# Side chains at the interface of a minibinder and a bacterial regulator

The starting design is a 93-residue minibinder whose three helices lie against a mostly helical surface of a bacterial winged helix-turn-helix transcriptional regulator.

Target: MPPKLDQTLAALADPTRRALLQRLAQKPHRASELATGFAISRPAICKHTRALKRAGLITARRRGREQIYELAPSGGAAIEELIGVLEQVGRFWDTALEAFKRYAENKH

Starting design: SDDEDEEEKEKKAKKKARAAGKKFNAGVAKVMNLGGDDPKEEIAELGKEFDKDAGEIAKKHPKEVVEVLEEVAKESKEEYGFARDLAKDFLNQ

In silico complex, binder last:
Amino acid sequence: MPPKLDQTLAALADPTRRALLQRLAQKPHRASELATGFAISRPAICKHTRALKRAGLITARRRGREQIYELAPSGGAAIEELIGVLEQVGRFWDTALEAFKRYAENKH
Amino acid sequence: SDDEDEEEKEKKAKKKARAAGKKFNAGVAKVMNLGGDDPKEEIAELGKEFDKDAGEIAKKHPKEVVEVLEEVAKESKEEYGFARDLAKDFLNQ
């Protein structure tokens, strides 16, 4: 089943998970590489990557004795859907503000 | 006095406009939680409801509606801005 919008948003709510996803959006990474870039332990990185895997946002593949993490294909679609919804909300507020400003300027 | 009555009406208009904005945001959160058939269409309907409510207030209190919208738009950008920016970075790769 595809992730629900709130599950995707909840996964993105944590700053470390957001930063992990930003890195994985650029290229696949080993857990050791992710740990080096953050001020947290390797077990904490693994806790975050496990949560992202459970949400369907990333996958792991083995390369030798290491796990390589990357964005899941279905995780990309879930993130795109959430982002589309958030873009719609942002466009709504921007459009509404502009429209009511013009109304206020022309009213008299 | 008439001036005091008008100031009270303006304060009430801002309160109603804020309530309309909060109702929209709560509706978006509900749509995202319940996973309806068409989240974007449901959000569009919430937007139409806000436009109707805020439009009625703006007939008499347009400046007050604008003030509230500036506040609400800023709050929305702060709440969702990182996720939206991540989307743009993701889509550009």

Binder helices 1 and 2 meet target L5, V89 and F92. Helices 2 and 3 flank target F100, all three touch target W93, and helix 3 runs on toward target R18 and Q22. Residues not marked as the target's belong to the binder.

All structures and binding effects here come from computation, not measurement. Each round is compared with the working design, the best so far.

## The ends of helix 3 and the target's aromatic face

Q: F82 rests against target R18. Is F82D likely to gain or lose affinity?

A: Likely neither; predicted affinity holds. D82 finds no lasting partner, suggesting that the ring contributes little here. As with every tie, the substitution is not kept.

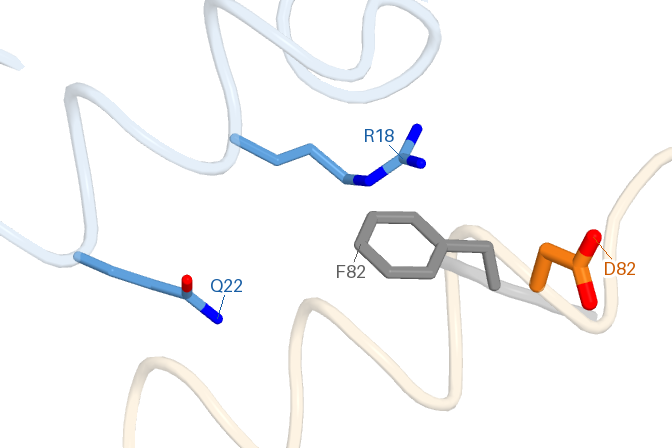
F82D near target R18 and Q22, with the old side chain gray, the new one orange and target residues blue. Each close-up shows one of several predicted models, with close polar atoms joined by dashes; the text follows the consensus of the predictions, so the two can differ.

Q: A58 touches target F100 and Y103, and R84 touches target E87. Is A58L+R84K an upgrade or a downgrade?

A: Neither; the prediction is a sideways move. L58 meets the same rings, while K84 keeps the positive charge and lies against target L86 and E87. The replacements seem to do much the same jobs.

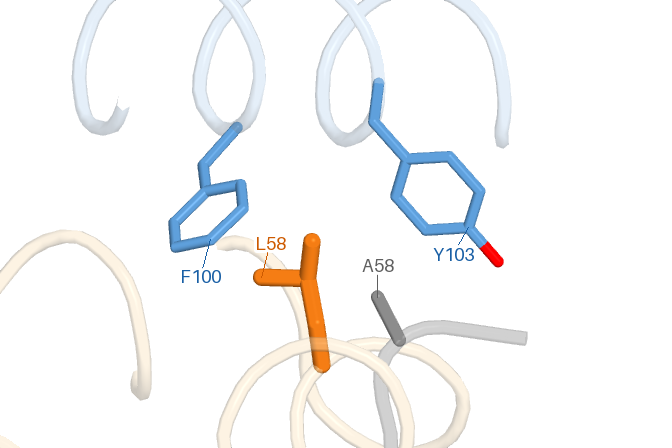
A58L beside target F100 and Y103.

Q: L34 has no stable contact with the target. In which direction does L34E shift affinity?

A: Neither direction; affinity is likely unchanged in the model. E34 also lacks a partner, which may be why its charge is tolerated, although N33 loses its hydrogen bond to target D6.

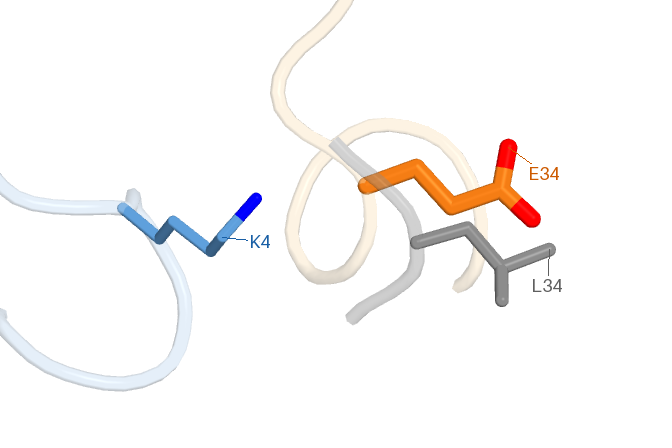
L34E near target K4.

Q: L69 nestles among target W93, L97 and F100. Should we expect L69A to leave binding intact or change it?

A: Expect it to stay intact. A69 only grazes target W93 and L97. New contacts may compensate, as M32 reaches target L82 and L86, and A73 reaches target W93.

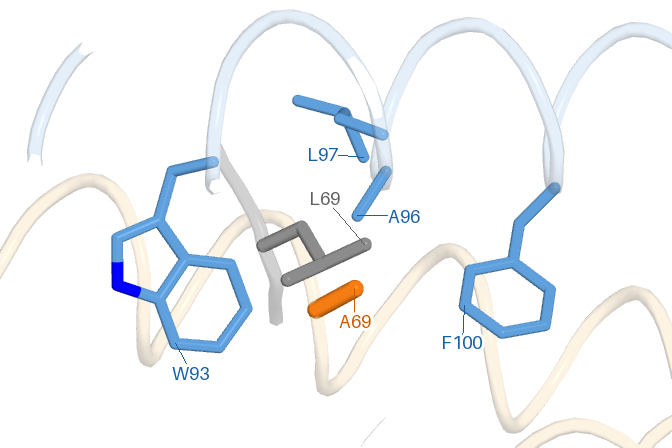
L69A among target W93, A96, L97 and F100.

## Helices 1 and 2 and the binder's tail

Q: N25 brushes target W93, and I43 sits against target Q88 and V89. In the model, does N25M+I43Y tighten or loosen the complex?

A: It loosens the modelled complex greatly, and the pair is dropped. The binder cannot be placed reliably, so contacts offer no explanation. Tyrosine may be too bulky here, but neither substitution is tested alone.

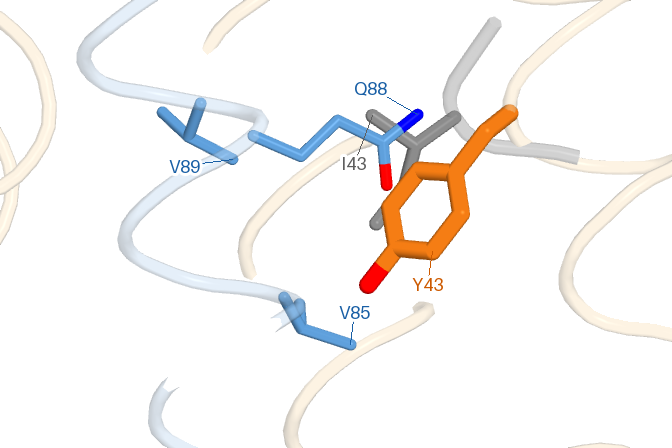
I43Y, with the variant overlaid on the earlier pose, near target V85, Q88 and V89.

Q: The terminal Q93 just reaches target Q26. Is Q93V expected to keep, gain or lose binding?

A: It is expected to keep it. V93 makes no persistent contact, so the tail probably contributes little.

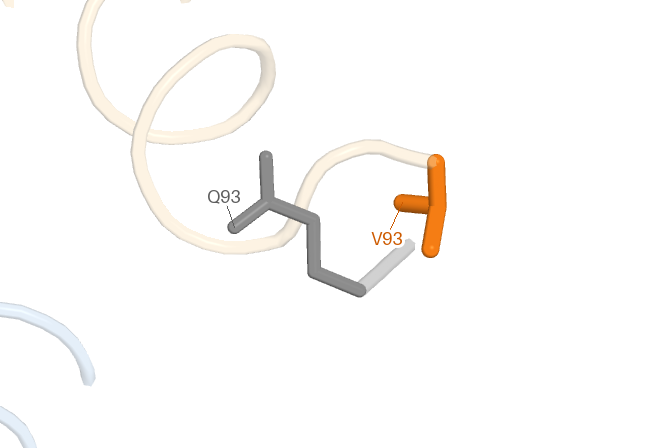
Q93V, with the old binder overlaid on the new pose and no target residue near enough to draw.

Q: F50 lies against target F92 and W93. Is F50V likely to gain or lose affinity?

A: Likely neither; computed affinity holds. V50 retains only target F92. A new hydrogen bond from N25 to target W93 and extra packing by M32 may offset the missing ring.

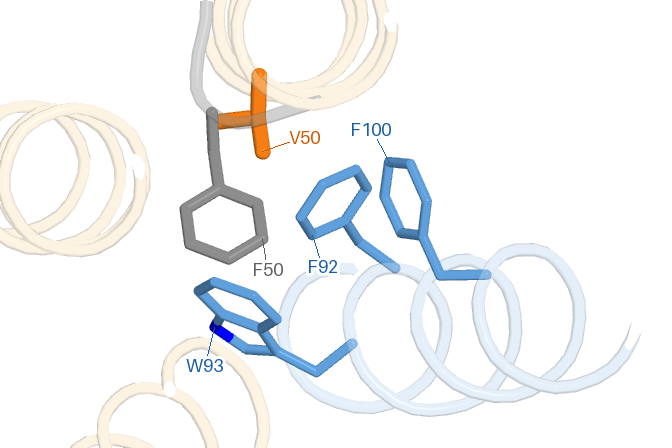
F50V beside target F92, W93 and F100.

Q: N33 touches and hydrogen-bonds to target D6. Is N33K an upgrade or a downgrade?

A: A predicted upgrade, and N33K enters the working design. K33 stays against target D6 without the hydrogen bond, and A73 gains contact with target W93. A positive side chain near aspartate plausibly helps, though no salt bridge appears.

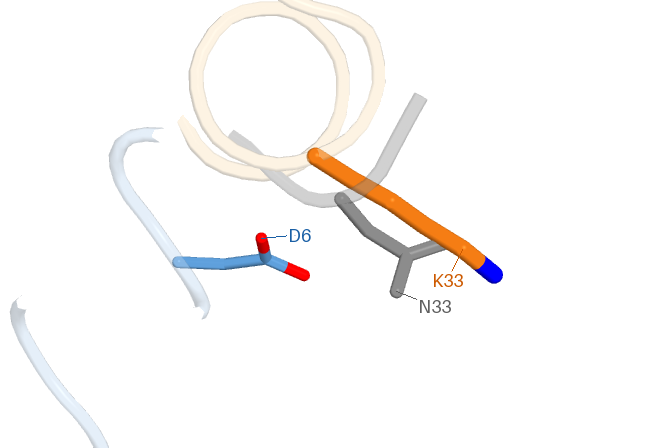
N33K beside target D6.

## Along helix 3

Q: V66 contacts target F100 and K101, while R84 now contacts target L86 and E87. Which way does V66L+R84V shift affinity?

A: Neither way, by prediction. L66 adds target L97, while V84 gives up target E87. Gains and losses here and elsewhere appear to cancel.

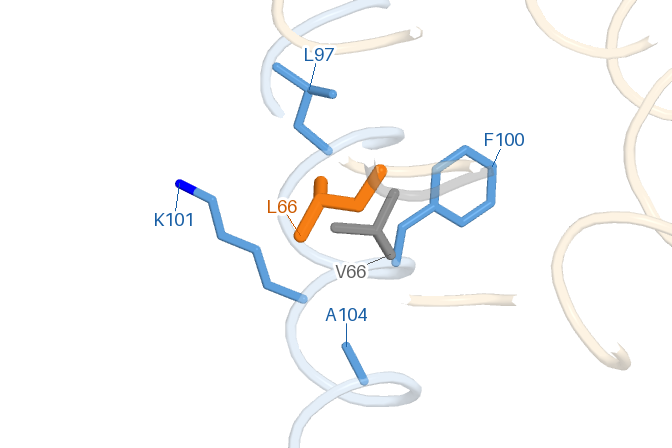
V66L among target L97, F100, K101 and A104.

Q: Binder L86 now leans on target R18. Should we expect L86F to leave binding intact or change it?

A: Expect a change for the better; L86F is carried forward. F86 touches target L12, R18, L21 and Q22. The broad ring probably covers nonpolar surface that leucine leaves open. N25 also settles against target W93.

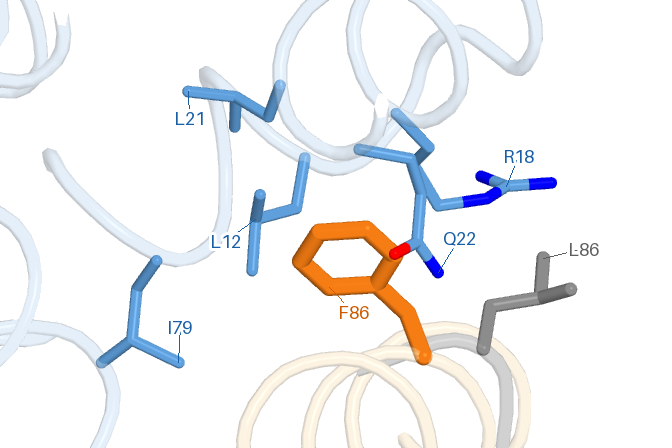
L86F among target L12, R18, L21, Q22 and I79.

Q: F82 now spans target L9, L12, A13 and R18, while A83 skims target L9 and L86. Does F82D+A83T tighten or loosen the modelled complex?

A: It tightens the modelled complex, and both substitutions are kept. D82 forms a salt bridge with target R18. T83 hydrogen-bonds to that arginine and touches target L9 and L12, perhaps replacing some of the ring's packing. F82D alone is neutral in round 1, so the two may cooperate, but that background differs and A83T is never isolated.

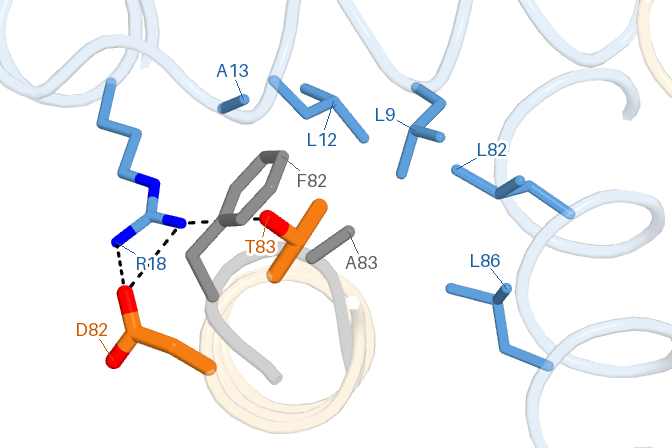
F82D+A83T among target L9, L12, A13, R18, L82 and L86.

## Around target W93 and R18

Q: N25 touches and hydrogen-bonds to target W93, and K59 has a backbone hydrogen bond to target K107. Is N25Q+K59E expected to keep, gain or lose binding?

A: It is expected to keep it. All these contacts survive, presumably because glutamine offers the same amide and a backbone bond depends little on the side chain.

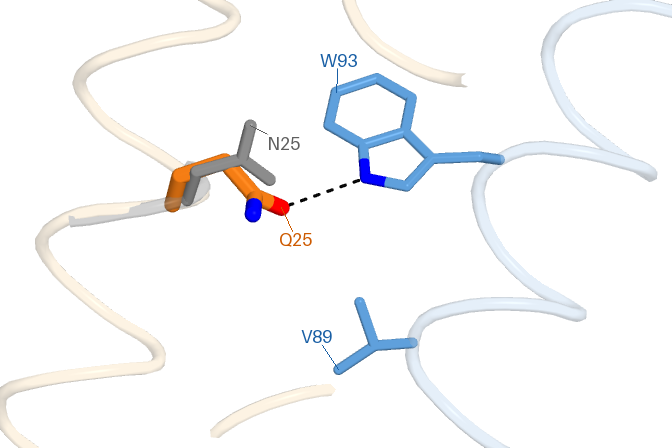
N25Q near target V89 and W93.

Q: F86 lies against target L12, R18 and Q22. Is F86I likely to gain or lose affinity?

A: It is predicted to lose a great deal, so F86 stays. I86 touches only target R18, and both D82 and T83 lose their polar bonds to that arginine. Isoleucine is smaller and branches near the backbone, so it probably neither fills the site nor supports the neighbouring bonds. Leucine also trails phenylalanine here.

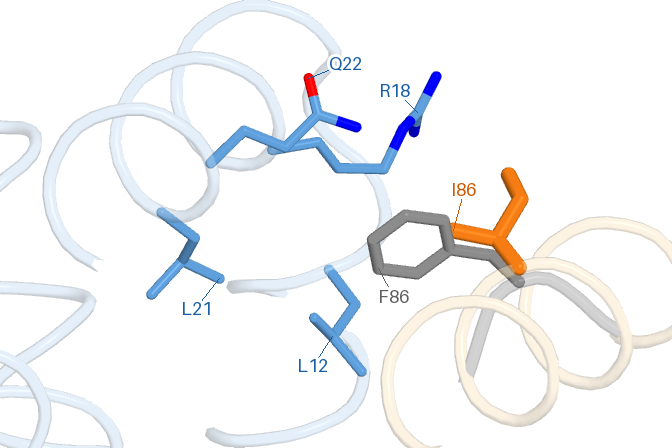
F86I among target L12, R18, L21 and Q22.

Q: L69 contacts target W93, L97 and F100. K88 touches target I83 and forms a salt bridge with target E87. Is L69A+K88R an upgrade or a downgrade?

A: A predicted downgrade, and neither is kept. R88 preserves the salt bridge but leaves target I83, A69 retains only target L97, and N25 parts from target W93. Thinner packing is a plausible cause. Since L69A is tolerated in round 4, the cost could reflect K88R, the combination or the changed background.

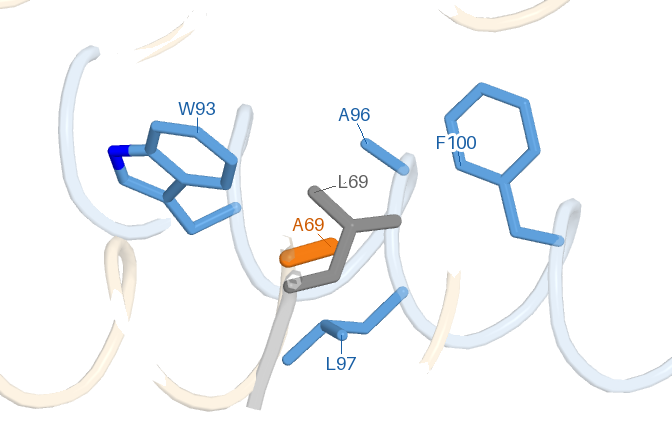
L69A beside target W93, A96, L97 and F100.

## The target's termini and acidic residues

Q: L34 makes only glancing contact with target K4. In which direction does L34V shift affinity?

A: Neither; predicted affinity is about the same. V34 is equally peripheral, consistent with the tolerance for glutamate here.

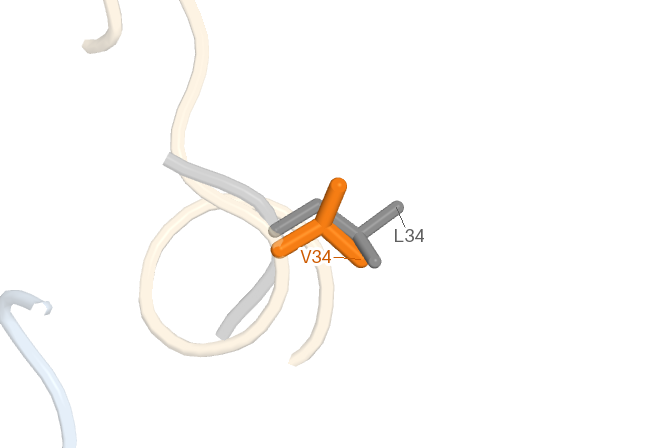
L34V, with no target residue near enough to draw.

Q: G21 scarcely reaches target W93. M32 touches target L5, D6 and V85, with backbone hydrogen bonds to the first two. Should we expect G21A+M32L to leave binding intact or change it?

A: Expect it to stay intact. L32 keeps the backbone bonds but loses target V85. A21 meets target W93 as N25 lets go of it, apparently an even trade.

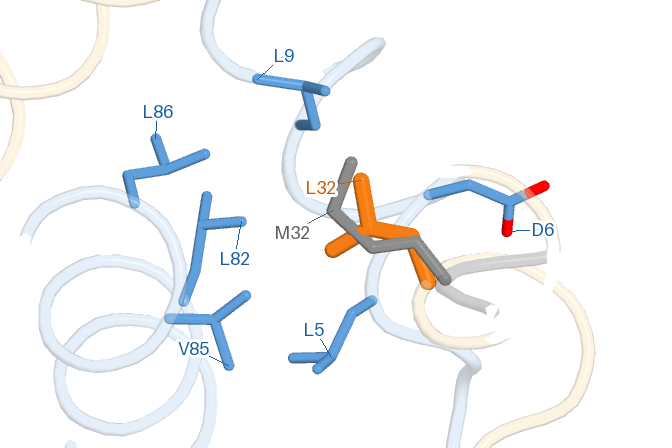
M32L among target L5, D6, L9, L82, V85 and L86.

Q: K77 forms a salt bridge with target D94, and A87 rests on target I83. Does K77T+A87E tighten or loosen the modelled complex?

A: It loosens the modelled complex, and the pair is dropped. T77 has no lasting partner. Binder E87 still touches target I83 but sits near the like-charged target E87, and D82 loses its salt bridge to target R18. Lost attraction and added repulsion may both contribute.

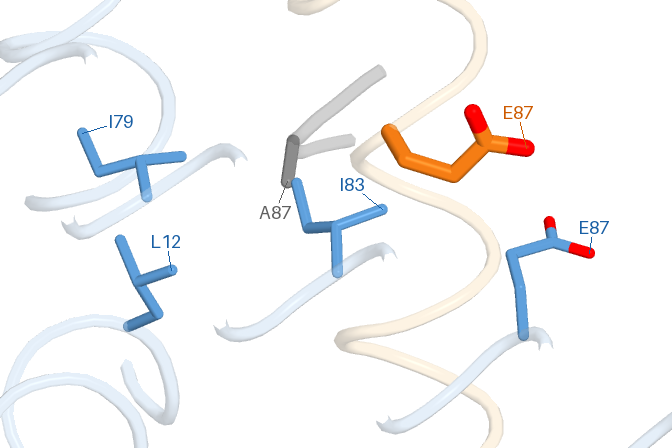
A87E near target L12, I79, I83 and E87.

Q: P62 sits against target Y103 and A104. Is P62I expected to keep, gain or lose binding?

A: It is expected to keep it. I62 adds target F100, but A58 loses target Y103 and L69 loses target L97, probably cancelling any benefit.

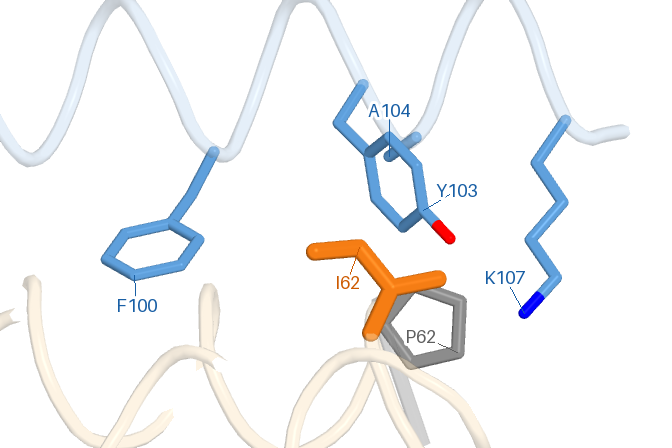
P62I beside target F100, Y103, A104 and K107.

## The whole interface

The best design carries N33K+F82D+A83T+L86F. It is predicted to bind far better than the start, with a confidently modelled interface.

Final design: SDDEDEEEKEKKAKKKARAAGKKFNAGVAKVMKLGGDDPKEEIAELGKEFDKDAGEIAKKHPKEVVEVLEEVAKESKEEYGDTRDFAKDFLNQ

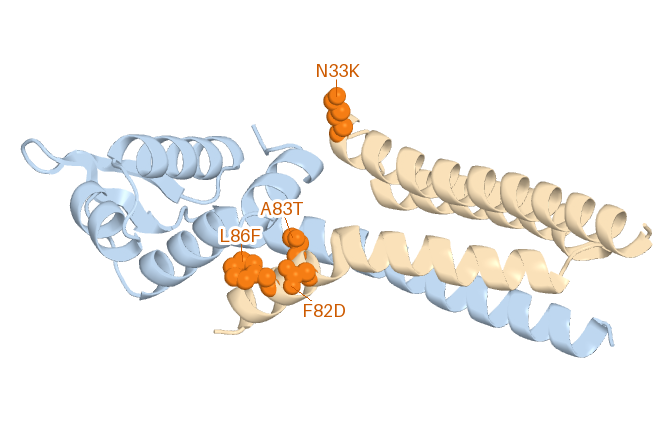
The final complex, with the target pale blue, the binder pale orange and side chains that differ from the start as orange spheres.

The predictions favor an aromatic ring at binder position 86, against target L12, R18 and Q22. Beside it, they favor aspartate at 82 together with threonine at 83, both bonding to target R18. Lysine is preferred to asparagine at 33, next to target D6.

Nonpolar residues including F24, F50, V66 and L69 cover the target's aromatic face, although 50 and 69 each tolerate a smaller side chain in the starting design. Variants with extra bulk at 58, 62 or 66 bring no predicted gain, and positions 34 and 93 appear permissive.

The clearest thing to avoid is isoleucine at 86. On the evidence of pairs only, the predictions also disfavor methionine at 25 with tyrosine at 43, alanine at 69 with arginine at 88, and removing the positive charge facing target D94 while placing a negative one near target E87.